# Ranking nanobody mutants against a plant C2 domain-containing protein

The starting design is a nanobody (VHH) with no reliably predicted position on its target, a C2 domain-containing protein from flowering plants (Mesangiospermae). All structures and binding outcomes here are computed, and none has been measured.

Target, possibly one domain of a larger protein: MENLLGLLRIHVHRGVNLAVRDVRSSDPYVVIKMGKQKLKTRVVKKNINPEWNEDLTLSVADPSLPIKIFVFDKDTFSLDDKMGDAEFEIGSFLEALKMRLEGLPNGTIISRVQPNRQNCLAEESCIIWTDGKAVQNMVLRLRNVESGEVELQLQWIDIPGSRGL

Starting design: QVQLVESGGGLVQPGGSLRLSCAASGFPLSGYSFIWVRQAPGKGPEWIAYIDRNGQIIRDDSTKGRFTISRDNAKNTLYLQMTSLKPEDTALYYCARLGDFTNALDYRGPGTQVTVSS

Folding the sequences together gives this model.
Amino acid sequence: MENLLGLLRIHVHRGVNLAVRDVRSSDPYVVIKMGKQKLKTRVVKKNINPEWNEDLTLSVADPSLPIKIFVFDKDTFSLDDKMGDAEFEIGSFLEALKMRLEGLPNGTIISRVQPNRQNCLAEESCIIWTDGKAVQNMVLRLRNVESGEVELQLQWIDIPGSRGL
Amino acid sequence: QVQLVESGGGLVQPGGSLRLSCAASGFPLSGYSFIWVRQAPGKGPEWIAYIDRNGQIIRDDSTKGRFTISRDNAKNTLYLQMTSLKPEDTALYYCARLGDFTNALDYRGPGTQVTVSS
């Protein structure tokens, strides 16, 4: 009962240059896991640059758990083919939210998270103040695959009666 | 004008059931995410369940699955089905809309009282 910190809204924007997996089709969808939670997007048919534009929302009790991303090719006649995976942590995002900044101009960069050998960032990921809230934009390079990136945006939802940040 | 109005509360014996309604007006329910919250006298607010515009539901584990959120977009109404009610469920129950722009609750109803007593 006292375990919820808040909700993490993950806007799954799009995939970019995803791998081709099936001569008949390449129908990508994204699975997001955190602890025991598993969420997935709809399937976008015949597109290696799919635009899902779909929000998947996680309840967050232990913010140290990594969020894992998997991309699959939906196949009608066989097991879905893997199209790569990635993971990220939300610590930097939550630290930026704890600063409780207000009144900043839209586009103000609160923090920058750099790509390195331990993370899946394809480019600098900024935590930005916009429209009265902090968001984090991420481009993740998929692992275990010959090509592909996934673009996400993180948002945080405060819930009355949760532990809060 | 955006408005949320709860109903369906009342006095119920332990073990009983109630279905609370949250009627929305001034906007289409289907475009927004919602939360049910309760607050007992002298206590802080306690969230119960969340539903997003895609129908994804997140529930607080403390109710042990006794409470179920749902929506009927055709009736523009959000519901909370409560079963196996206990005296500790006595509280003011209200629904609230999540603002897309701020990720914060932007409108809430006045609430409906639920009292669980023999």
């Amino acid at each position: 009962m006292e375990n919820l910190l808040g909700l993490l809204r993950i806007h799954v924007h799009r995939g970019v240059n995803l791998a081709v997996r099936d001569v008949r089709s390449s129908d990508p969808y994204v699975v997001i896991k955190m602890g025991k939670q598993k969420l997935k997007t709809r399937v976008v048919k015949k597109n290696i640059n799919p635009e899902w534009n779909e929000d998947l929302t996680l309840s967050v009790a232990d913010p140290s758990l990594p969020i894992k991303i998997f991309v699959f090719d939906k196949d009608t006649f066989s097991l879905d083919d893997k199209m790569g995976d990635a993971e990220f942590e939300i610590g930097s995002f939550l630290e930026a939210l704890k600063m409780r900044l207000e009144g900043l101009p839209n586009g103000t960069i609160i923090s920058r998270v750099q790509p390195n050998r331990q993370n899946c960032l394809a480019e600098e990921s900024c935590i930005i103040w916009t429209d009265g809230k902090a968001v984090q934009n991420m481009v993740l390079r998929l692992r275990n695959v010959e090509s592909g990136e996934v673009e996400l945006q993180l948002q945080w939802i405060d819930i009355p009666g949760s532990r809060g940040l | 004008q955006v408005q949320l109005v709860e109903s369906g509360g009342g006095l119920v014996q332990p073990g009983g059931s109630l279905r609370l309604s949250c009627a929305a007006s001034g906007f289409p329910l289907s475009g927004y995410s919602f939360i049910w919250v309760r607050q007992a006298p002298g206590k802080g607010p306690e969230w119960i369940a969340y539903i997003d515009r895609n129908g994804q539901i997140i529930r607080d584990d403390s109710t042990k699955g006794r409470f179920t959120i749902s929506r009927d977009n055709a009736k523009n109404t959000l519901y909370l089905q409560m079963t196996s009610l206990k005296p500790e469920d006595t509280a003011l129950y209200y629904c609230a809309r999540l603002g897309d722009f701020t990720n914060a609750l932007d409108y809430r109803g006045p609430g409906t009282q639920v009292t669980v007593s023999s």

Residues are numbered sequentially along each chain, not by an antibody scheme. Each mutant is made from, and compared with, the working design, meaning the best so far. Replacements are always in the binder, whose variable loops are CDR1, CDR2 and CDR3.

## 1. Q56Y

Problem: What does Q56Y, glutamine to tyrosine in CDR2, do to the starting design?

Solution: Predicted binding is weaker. Neither version settles convincingly on the target, so contacts cannot explain the difference. The starting design stays.

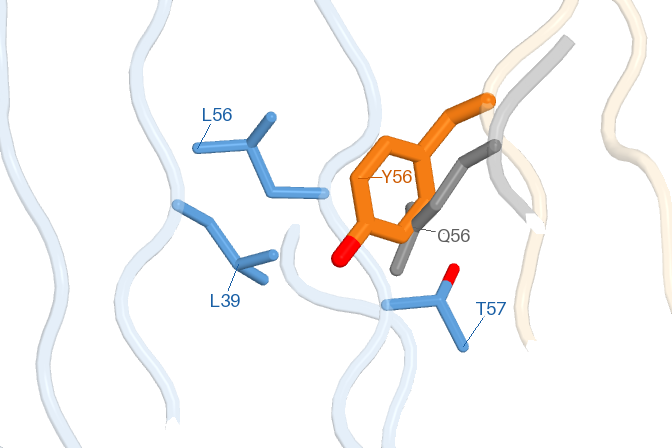
Q56Y, with the old side chain in gray, the new one in orange and target residues L39, L56 and T57 in blue. These views use one predicted model apiece and draw its polar contacts as dashes; the description keeps to bonds found in a majority of the models.

## 2. Y50A

Problem: Y50A trims a CDR2 tyrosine to alanine. What follows?

Solution: The predicted effect is negative. An aromatic ring and its hydroxyl are gone, but with both placements uncertain, no particular contact can be blamed. Tyrosine is retained.

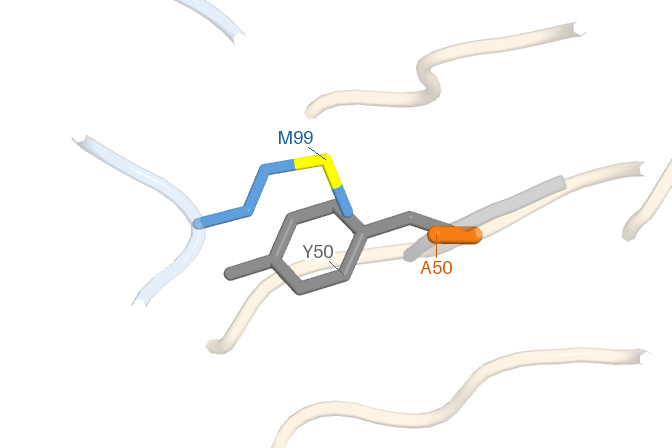
Y50A near target M99, with the old binder laid onto the new pose.

## 3. S33A and L105A

Problem: How does the binder fare with two alanines, S33A in CDR1 and L105A in CDR3?

Solution: Predicted binding is about the same. The binder still lacks a dependable pose, so this says little about either position's role in a formed interface. Neither replacement is kept.

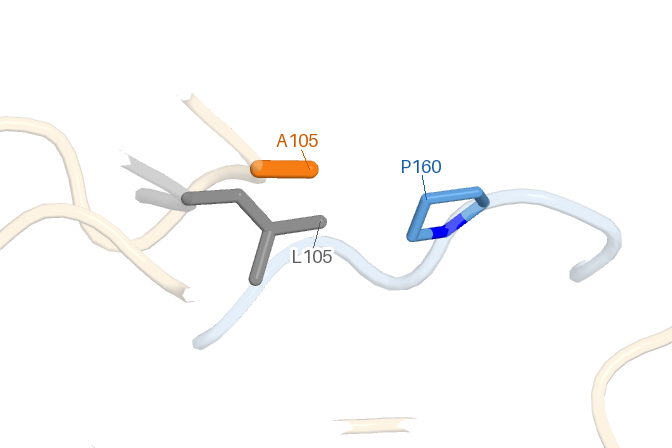
L105A beside target P160.

## 4. F101T and A104K

Problem: In CDR3, F101T exchanges an aromatic ring for a small polar side chain, and A104K adds a positive charge. What is the result?

Solution: The modelled interface improves greatly. The previously unsettled binder takes a defined position, with its T101 making a backbone hydrogen bond to target K133 and its K104 forming a salt bridge with target E102. These polar contacts may help locate CDR3, but the replacements arrive together, so neither earns sole credit. Both enter the working design.

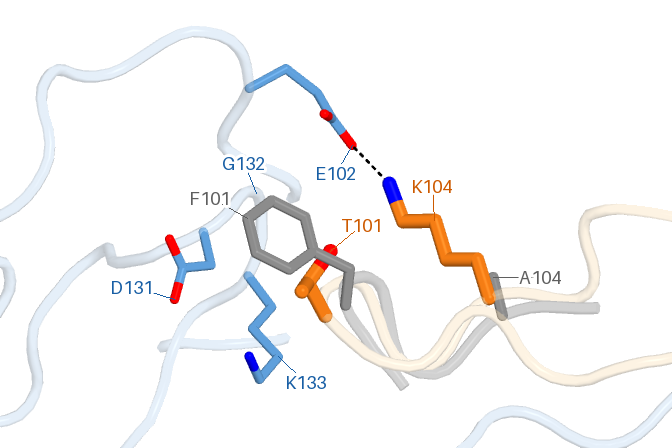
F101T and A104K with target E102, D131, G132 and K133.

## 5. Y50P

Problem: What happens when Y50P puts proline into CDR2?

Solution: Predicted binding is far weaker. Binder Y50 rests against target L7 and I157 and hydrogen-bonds to target R9, all strand residues, whereas the mutant cannot be placed reliably. Tyrosine seems suited to this mixed surface, offering a ring to the hydrophobic residues and a hydroxyl to the arginine. Proline offers neither that aromatic face nor a hydroxyl, and may also distort the backbone. Y50 stays.

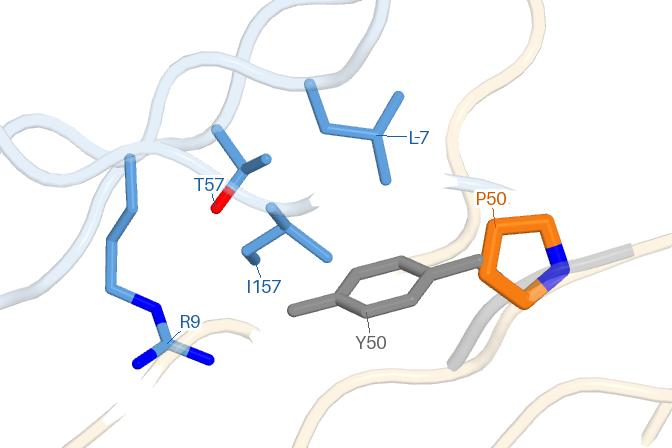
Y50P laid onto the earlier design's pose, with target L7, R9, T57 and I157.

## 6. L29I

Problem: L29I moves the branch point of a hydrophobic CDR1 side chain. Does it matter?

Solution: The replacement is predicted to be harmless. Neither residue keeps in touch with the target, which probably explains the tolerance. Elsewhere, the salt bridge from binder R53 to target D55 disappears without evident cost. The working design keeps leucine.

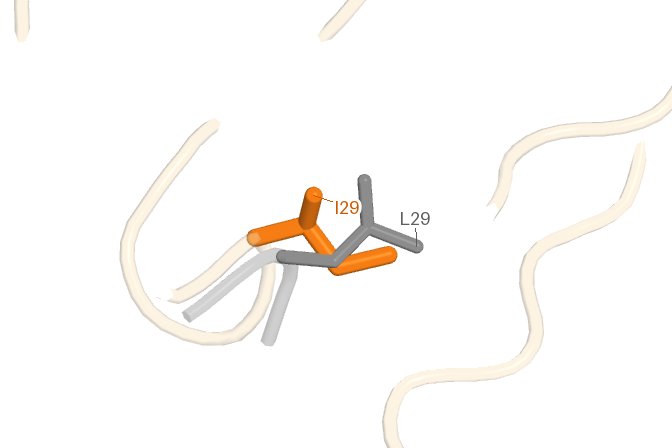
L29I, with no target residue near enough to be drawn.

## 7. Q56H

Problem: How does histidine compare with glutamine in the CDR2 mutant Q56H?

Solution: It is expected to reduce affinity. Binder Q56 lies against target T57 and hydrogen-bonds to its backbone, while histidine gives up both interactions and touches target L39 instead. A flexible amide may reach that strand's backbone more easily than a rigid ring can. Glutamine remains.

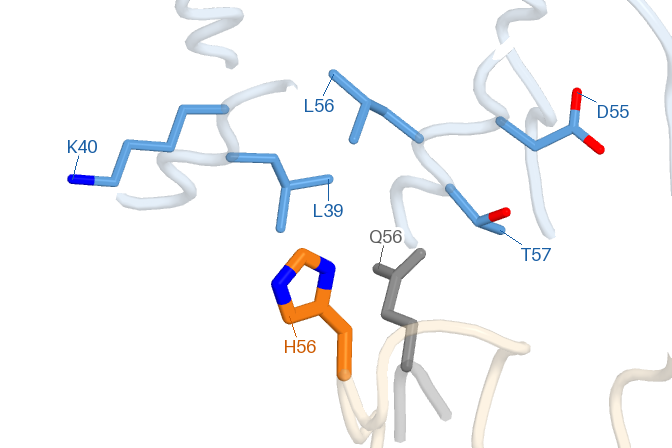
Q56H among target L39, K40, D55, L56 and T57.

## 8. L105F

Problem: L105F turns an aliphatic CDR3 side chain into an aromatic one. What is the effect?

Solution: Predicted binding is much stronger. Leucine reaches only target P160, while phenylalanine covers target I157, I159 and P160, where a strand runs into a loop. The broader side chain probably shields more of this hydrophobic patch from water. F105 is carried forward.

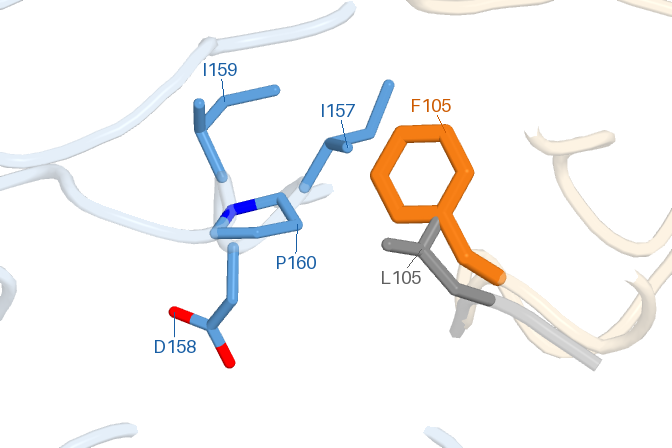
L105F with target I157, D158, I159 and P160.

## 9. F105W

Problem: What comes of enlarging that CDR3 ring with F105W?

Solution: The predicted effect is positive. Tryptophan holds on to target I157 and P160, loses I159 and adds a hydrogen bond to the backbone of target D158. Elsewhere, binder framework residue V37 gains contact with target P160, and binder Y50 regains contact with target I157. The indole likely helps by combining a wide nonpolar face with an NH donor that phenylalanine lacks. W105 joins the working design.

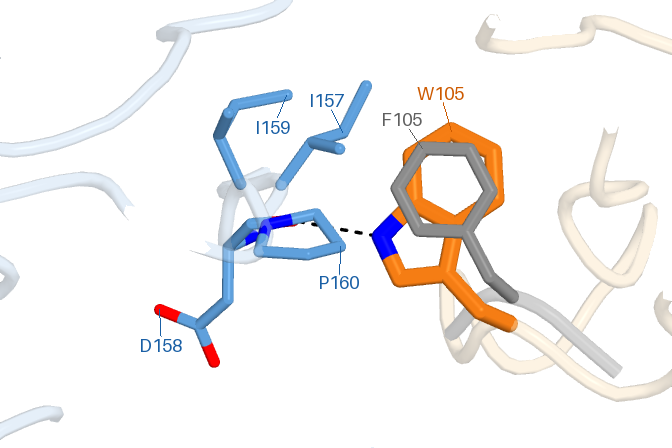
F105W alongside target I157, D158, I159 and P160.

## 10. I35F and R53S

Problem: I35F adds bulk in CDR1, and R53S removes a charge in CDR2. How does the pair perform?

Solution: The modelled interface deteriorates sharply. Binder I35 touches target I159, and phenylalanine extends this to L7 and P160. Binder R53 forms a salt bridge with target D55 while lying near the like-charged target R9; serine there makes no lasting contact, though binder S33 gains a hydrogen bond to R9. Crowding by the ring, loss of the arginine or both could be responsible. Neither replacement is kept.

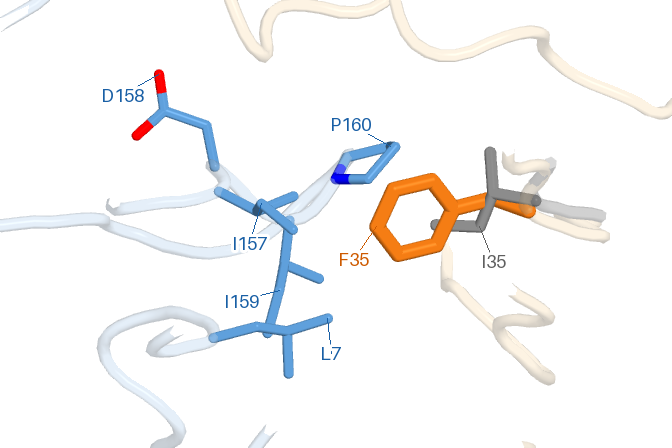
I35F with target L7, I157, I159 and P160.

## 11. I35R and Q56L

Problem: What if I35R puts a charge in CDR1 while Q56L makes a CDR2 position nonpolar?

Solution: The pair is predicted to be very harmful. The binder loses its defined placement, in which I35 meets target I159 and Q56 bonds to the backbone of target T57. Burying a charge against a hydrophobic patch is usually costly, and leucine's side chain cannot hydrogen-bond, so either replacement could contribute. The working design is unchanged.

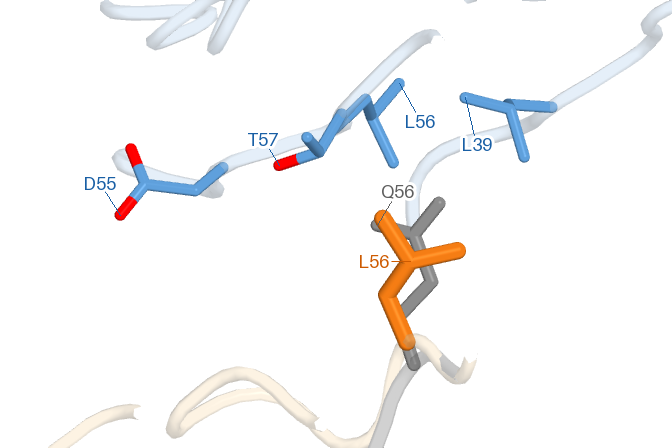
Q56L laid onto the earlier design's pose, with target L39, D55, L56 and T57.

## 12. N103L

Problem: N103L exchanges a CDR3 amide for a similarly sized hydrophobic group. What changes?

Solution: Predicted binding holds roughly level. Asparagine hydrogen-bonds to target R9 and Q155 and sits against target K133 and I157. Leucine simply rests on K133 and Q155, and binder Y50 also loses its bond to target R9. Nonpolar contact may offset the missing bonds, whose net value can be small when water competes for them. N103 stays.

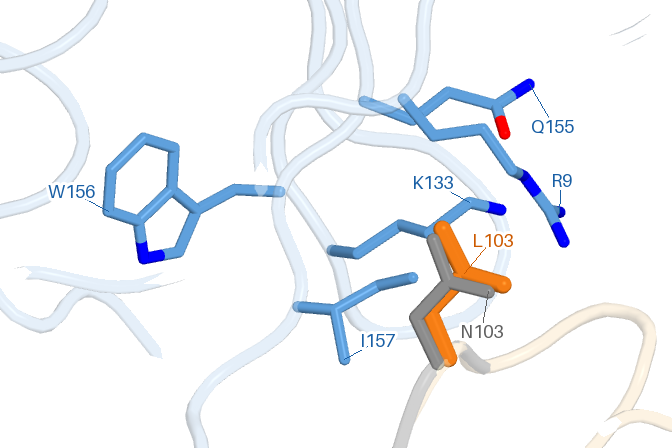
N103L among target R9, K133, Q155, W156 and I157.

## 13. Y50A

Problem: What does the CDR2 replacement Y50A do in the present working design?

Solution: It is expected to reduce affinity greatly. Alanine cannot reproduce tyrosine's packing against target L7 and I157 or its hydrogen bond to target R9, and the binder's position becomes uncertain. Since mutant 12 sheds that bond without penalty, the ring is probably the more important part. Tyrosine is retained.

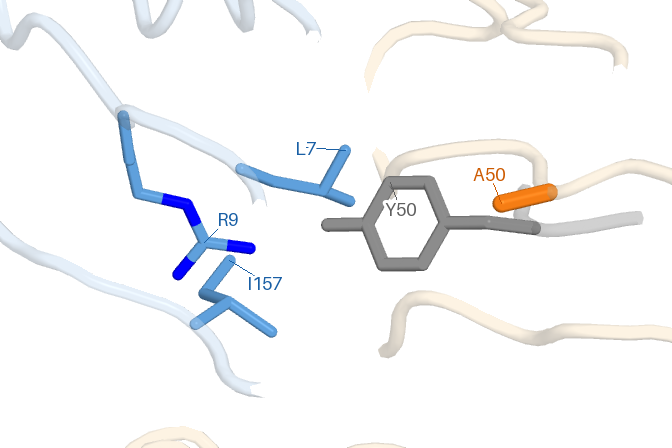
Y50A with target L7, R9 and I157.

## 14. I58Y

Problem: How does CDR2 respond when I58Y replaces a branched side chain with a longer aromatic one?

Solution: The predicted effect is strongly negative. Isoleucine nestles against target L7 and T57. Tyrosine keeps T57 and bonds to its backbone, but leaves L7. Although binder P45 gains contact with target G161, binder Y50 loses target R9 and I157, and binder Q56 no longer packs against T57. The larger ring appears to displace its neighbours, costing more than the new bond returns. I58 stays.

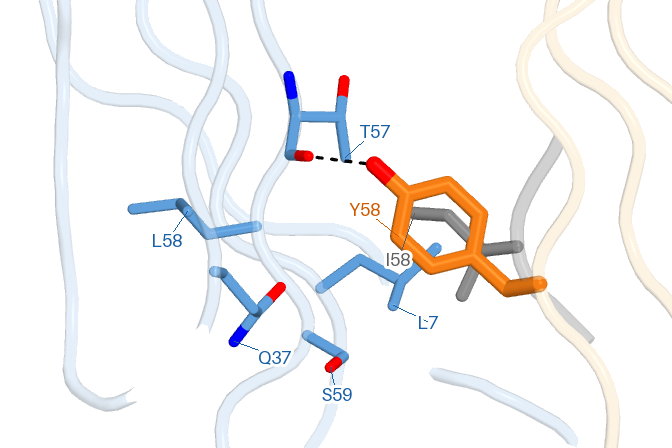
I58Y near target L7, Q37, T57, L58 and S59.

## 15. K104R

Problem: K104R keeps a positive charge in CDR3 but changes its shape. What is the outcome?

Solution: The predicted effect is neutral. Arginine preserves the salt bridge to target E102 and adds a hydrogen bond to the backbone of target G132. That bond brings no clear benefit, perhaps because pinning down a flexible side chain has its own cost. Lysine remains.

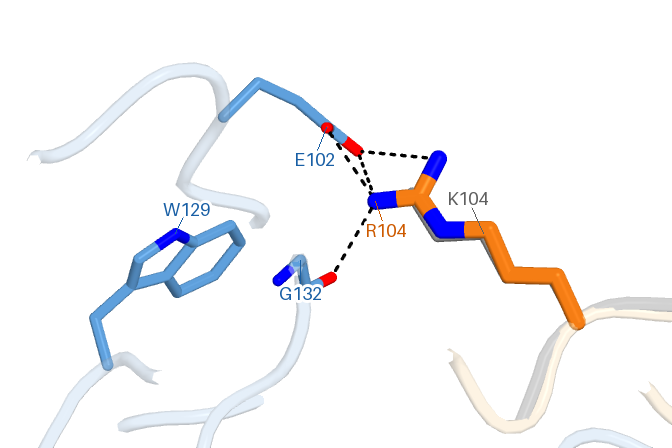
K104R with target E102, W129 and G132.

## 16. R53S and N103G

Problem: What results from shrinking two residues, with R53S in CDR2 and N103G in CDR3?

Solution: Predicted binding is weaker. Serine again gives up the salt bridge to target D55, and binder S33 again picks up a bond to target R9. Glycine loses asparagine's bonds to target R9 and Q155 and its contact with I157, only grazing K133 and W156. Given that leucine is tolerated, position 103 may need bulk more than polarity, but its share of the loss cannot be separated from that of R53S. Both are set aside.

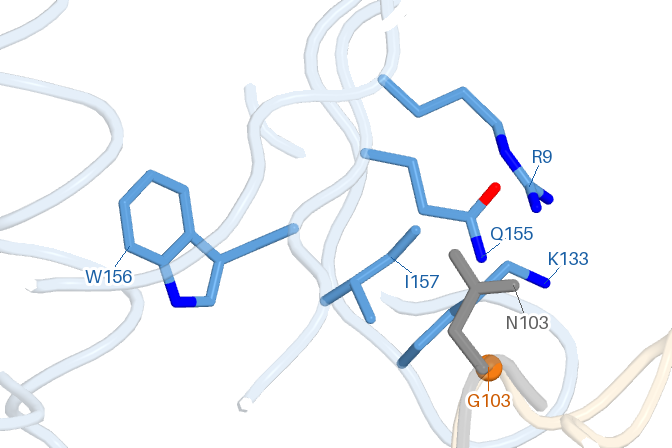
N103G among target R9, K133, Q155, W156 and I157.

## 17. K104Q

Problem: How does the design fare when K104Q makes this CDR3 position uncharged?

Solution: Expected affinity is essentially unchanged. The salt bridge to target E102 vanishes, and glutamine finds no steady partner. The bridge therefore seems dispensable in this design, possibly because water solvates the separated charges well. The working design keeps K104.

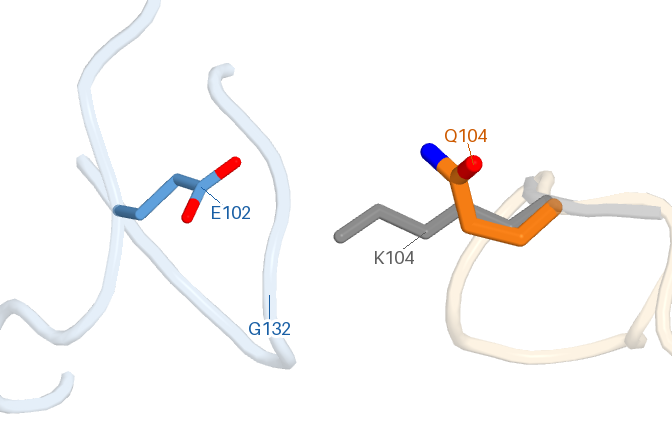
K104Q beside target E102 and G132.

## 18. T101R

Problem: T101R puts a long, positive side chain into CDR3. What does it do?

Solution: The modelled interface is about as good as before. Both residues lean on target D131 and make a backbone hydrogen bond to target K133. Arginine adds a salt bridge with D131, but as at binder position 104, a charge pair with a target loop seems to count for little. Threonine stays.

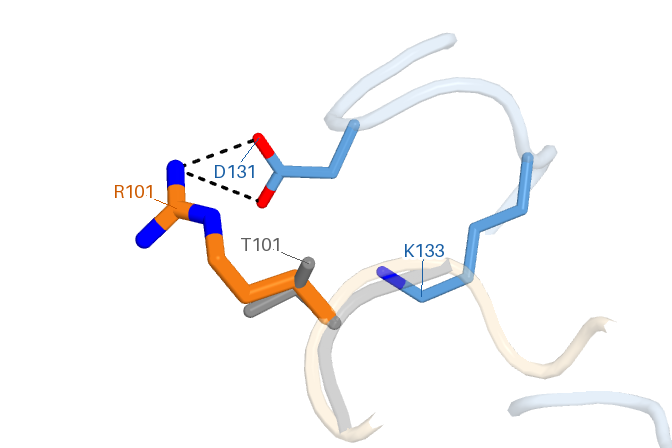
T101R with target D131 and K133.

## The best design

Mutant 9 is the best of the series, differing from the start by F101T, A104K and L105W. Its predicted binding is far stronger than the starting design's, and its interface is modelled with confidence.

Final design: QVQLVESGGGLVQPGGSLRLSCAASGFPLSGYSFIWVRQAPGKGPEWIAYIDRNGQIIRDDSTKGRFTISRDNAKNTLYLQMTSLKPEDTALYYCARLGDTTNKWDYRGPGTQVTVSS

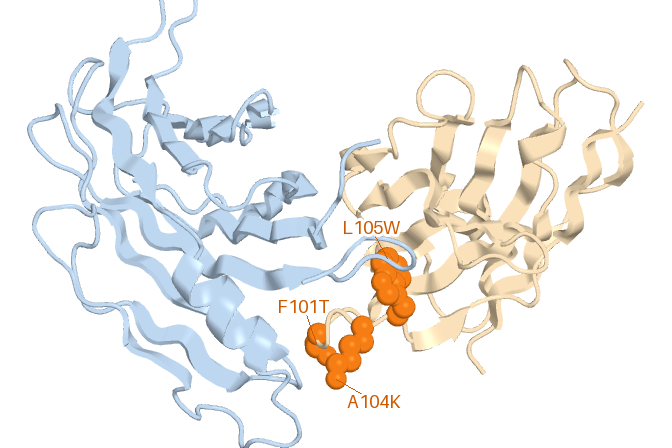
The whole final complex, with the target in pale blue, the binder in pale orange and side chains that differ from the start as orange spheres.

## What this target wants from a binder

The predictions favor well-fitted cover of the hydrophobic surface formed by target L7, I157, I159 and P160. Two binder aromatics stand out: tyrosine at 50, and a large ring at 105, preferably tryptophan, which also bonds to the target backbone. Isoleucine is preferred to tyrosine at binder position 58 and is the safer choice at 35, although that position changes only in pairs. Binder framework residues V37 and W47, never varied here, extend the cover to target P160 and to target L4 and I159, respectively.

Around this core, the predictions favor glutamine at binder position 56, within reach of the backbone of target T57. Other binder positions are more permissive: 103 accepts asparagine or leucine, 101 threonine or arginine, and 104 lysine, arginine or glutamine.

The changes predicted to be worth avoiding are removing the ring at 50, putting rings at 56 or 58, and the pairs I35F with R53S, I35R with Q56L, and R53S with N103G. In these models, added salt bridges and hydrogen bonds seem to matter less than keeping the hydrophobic core intact.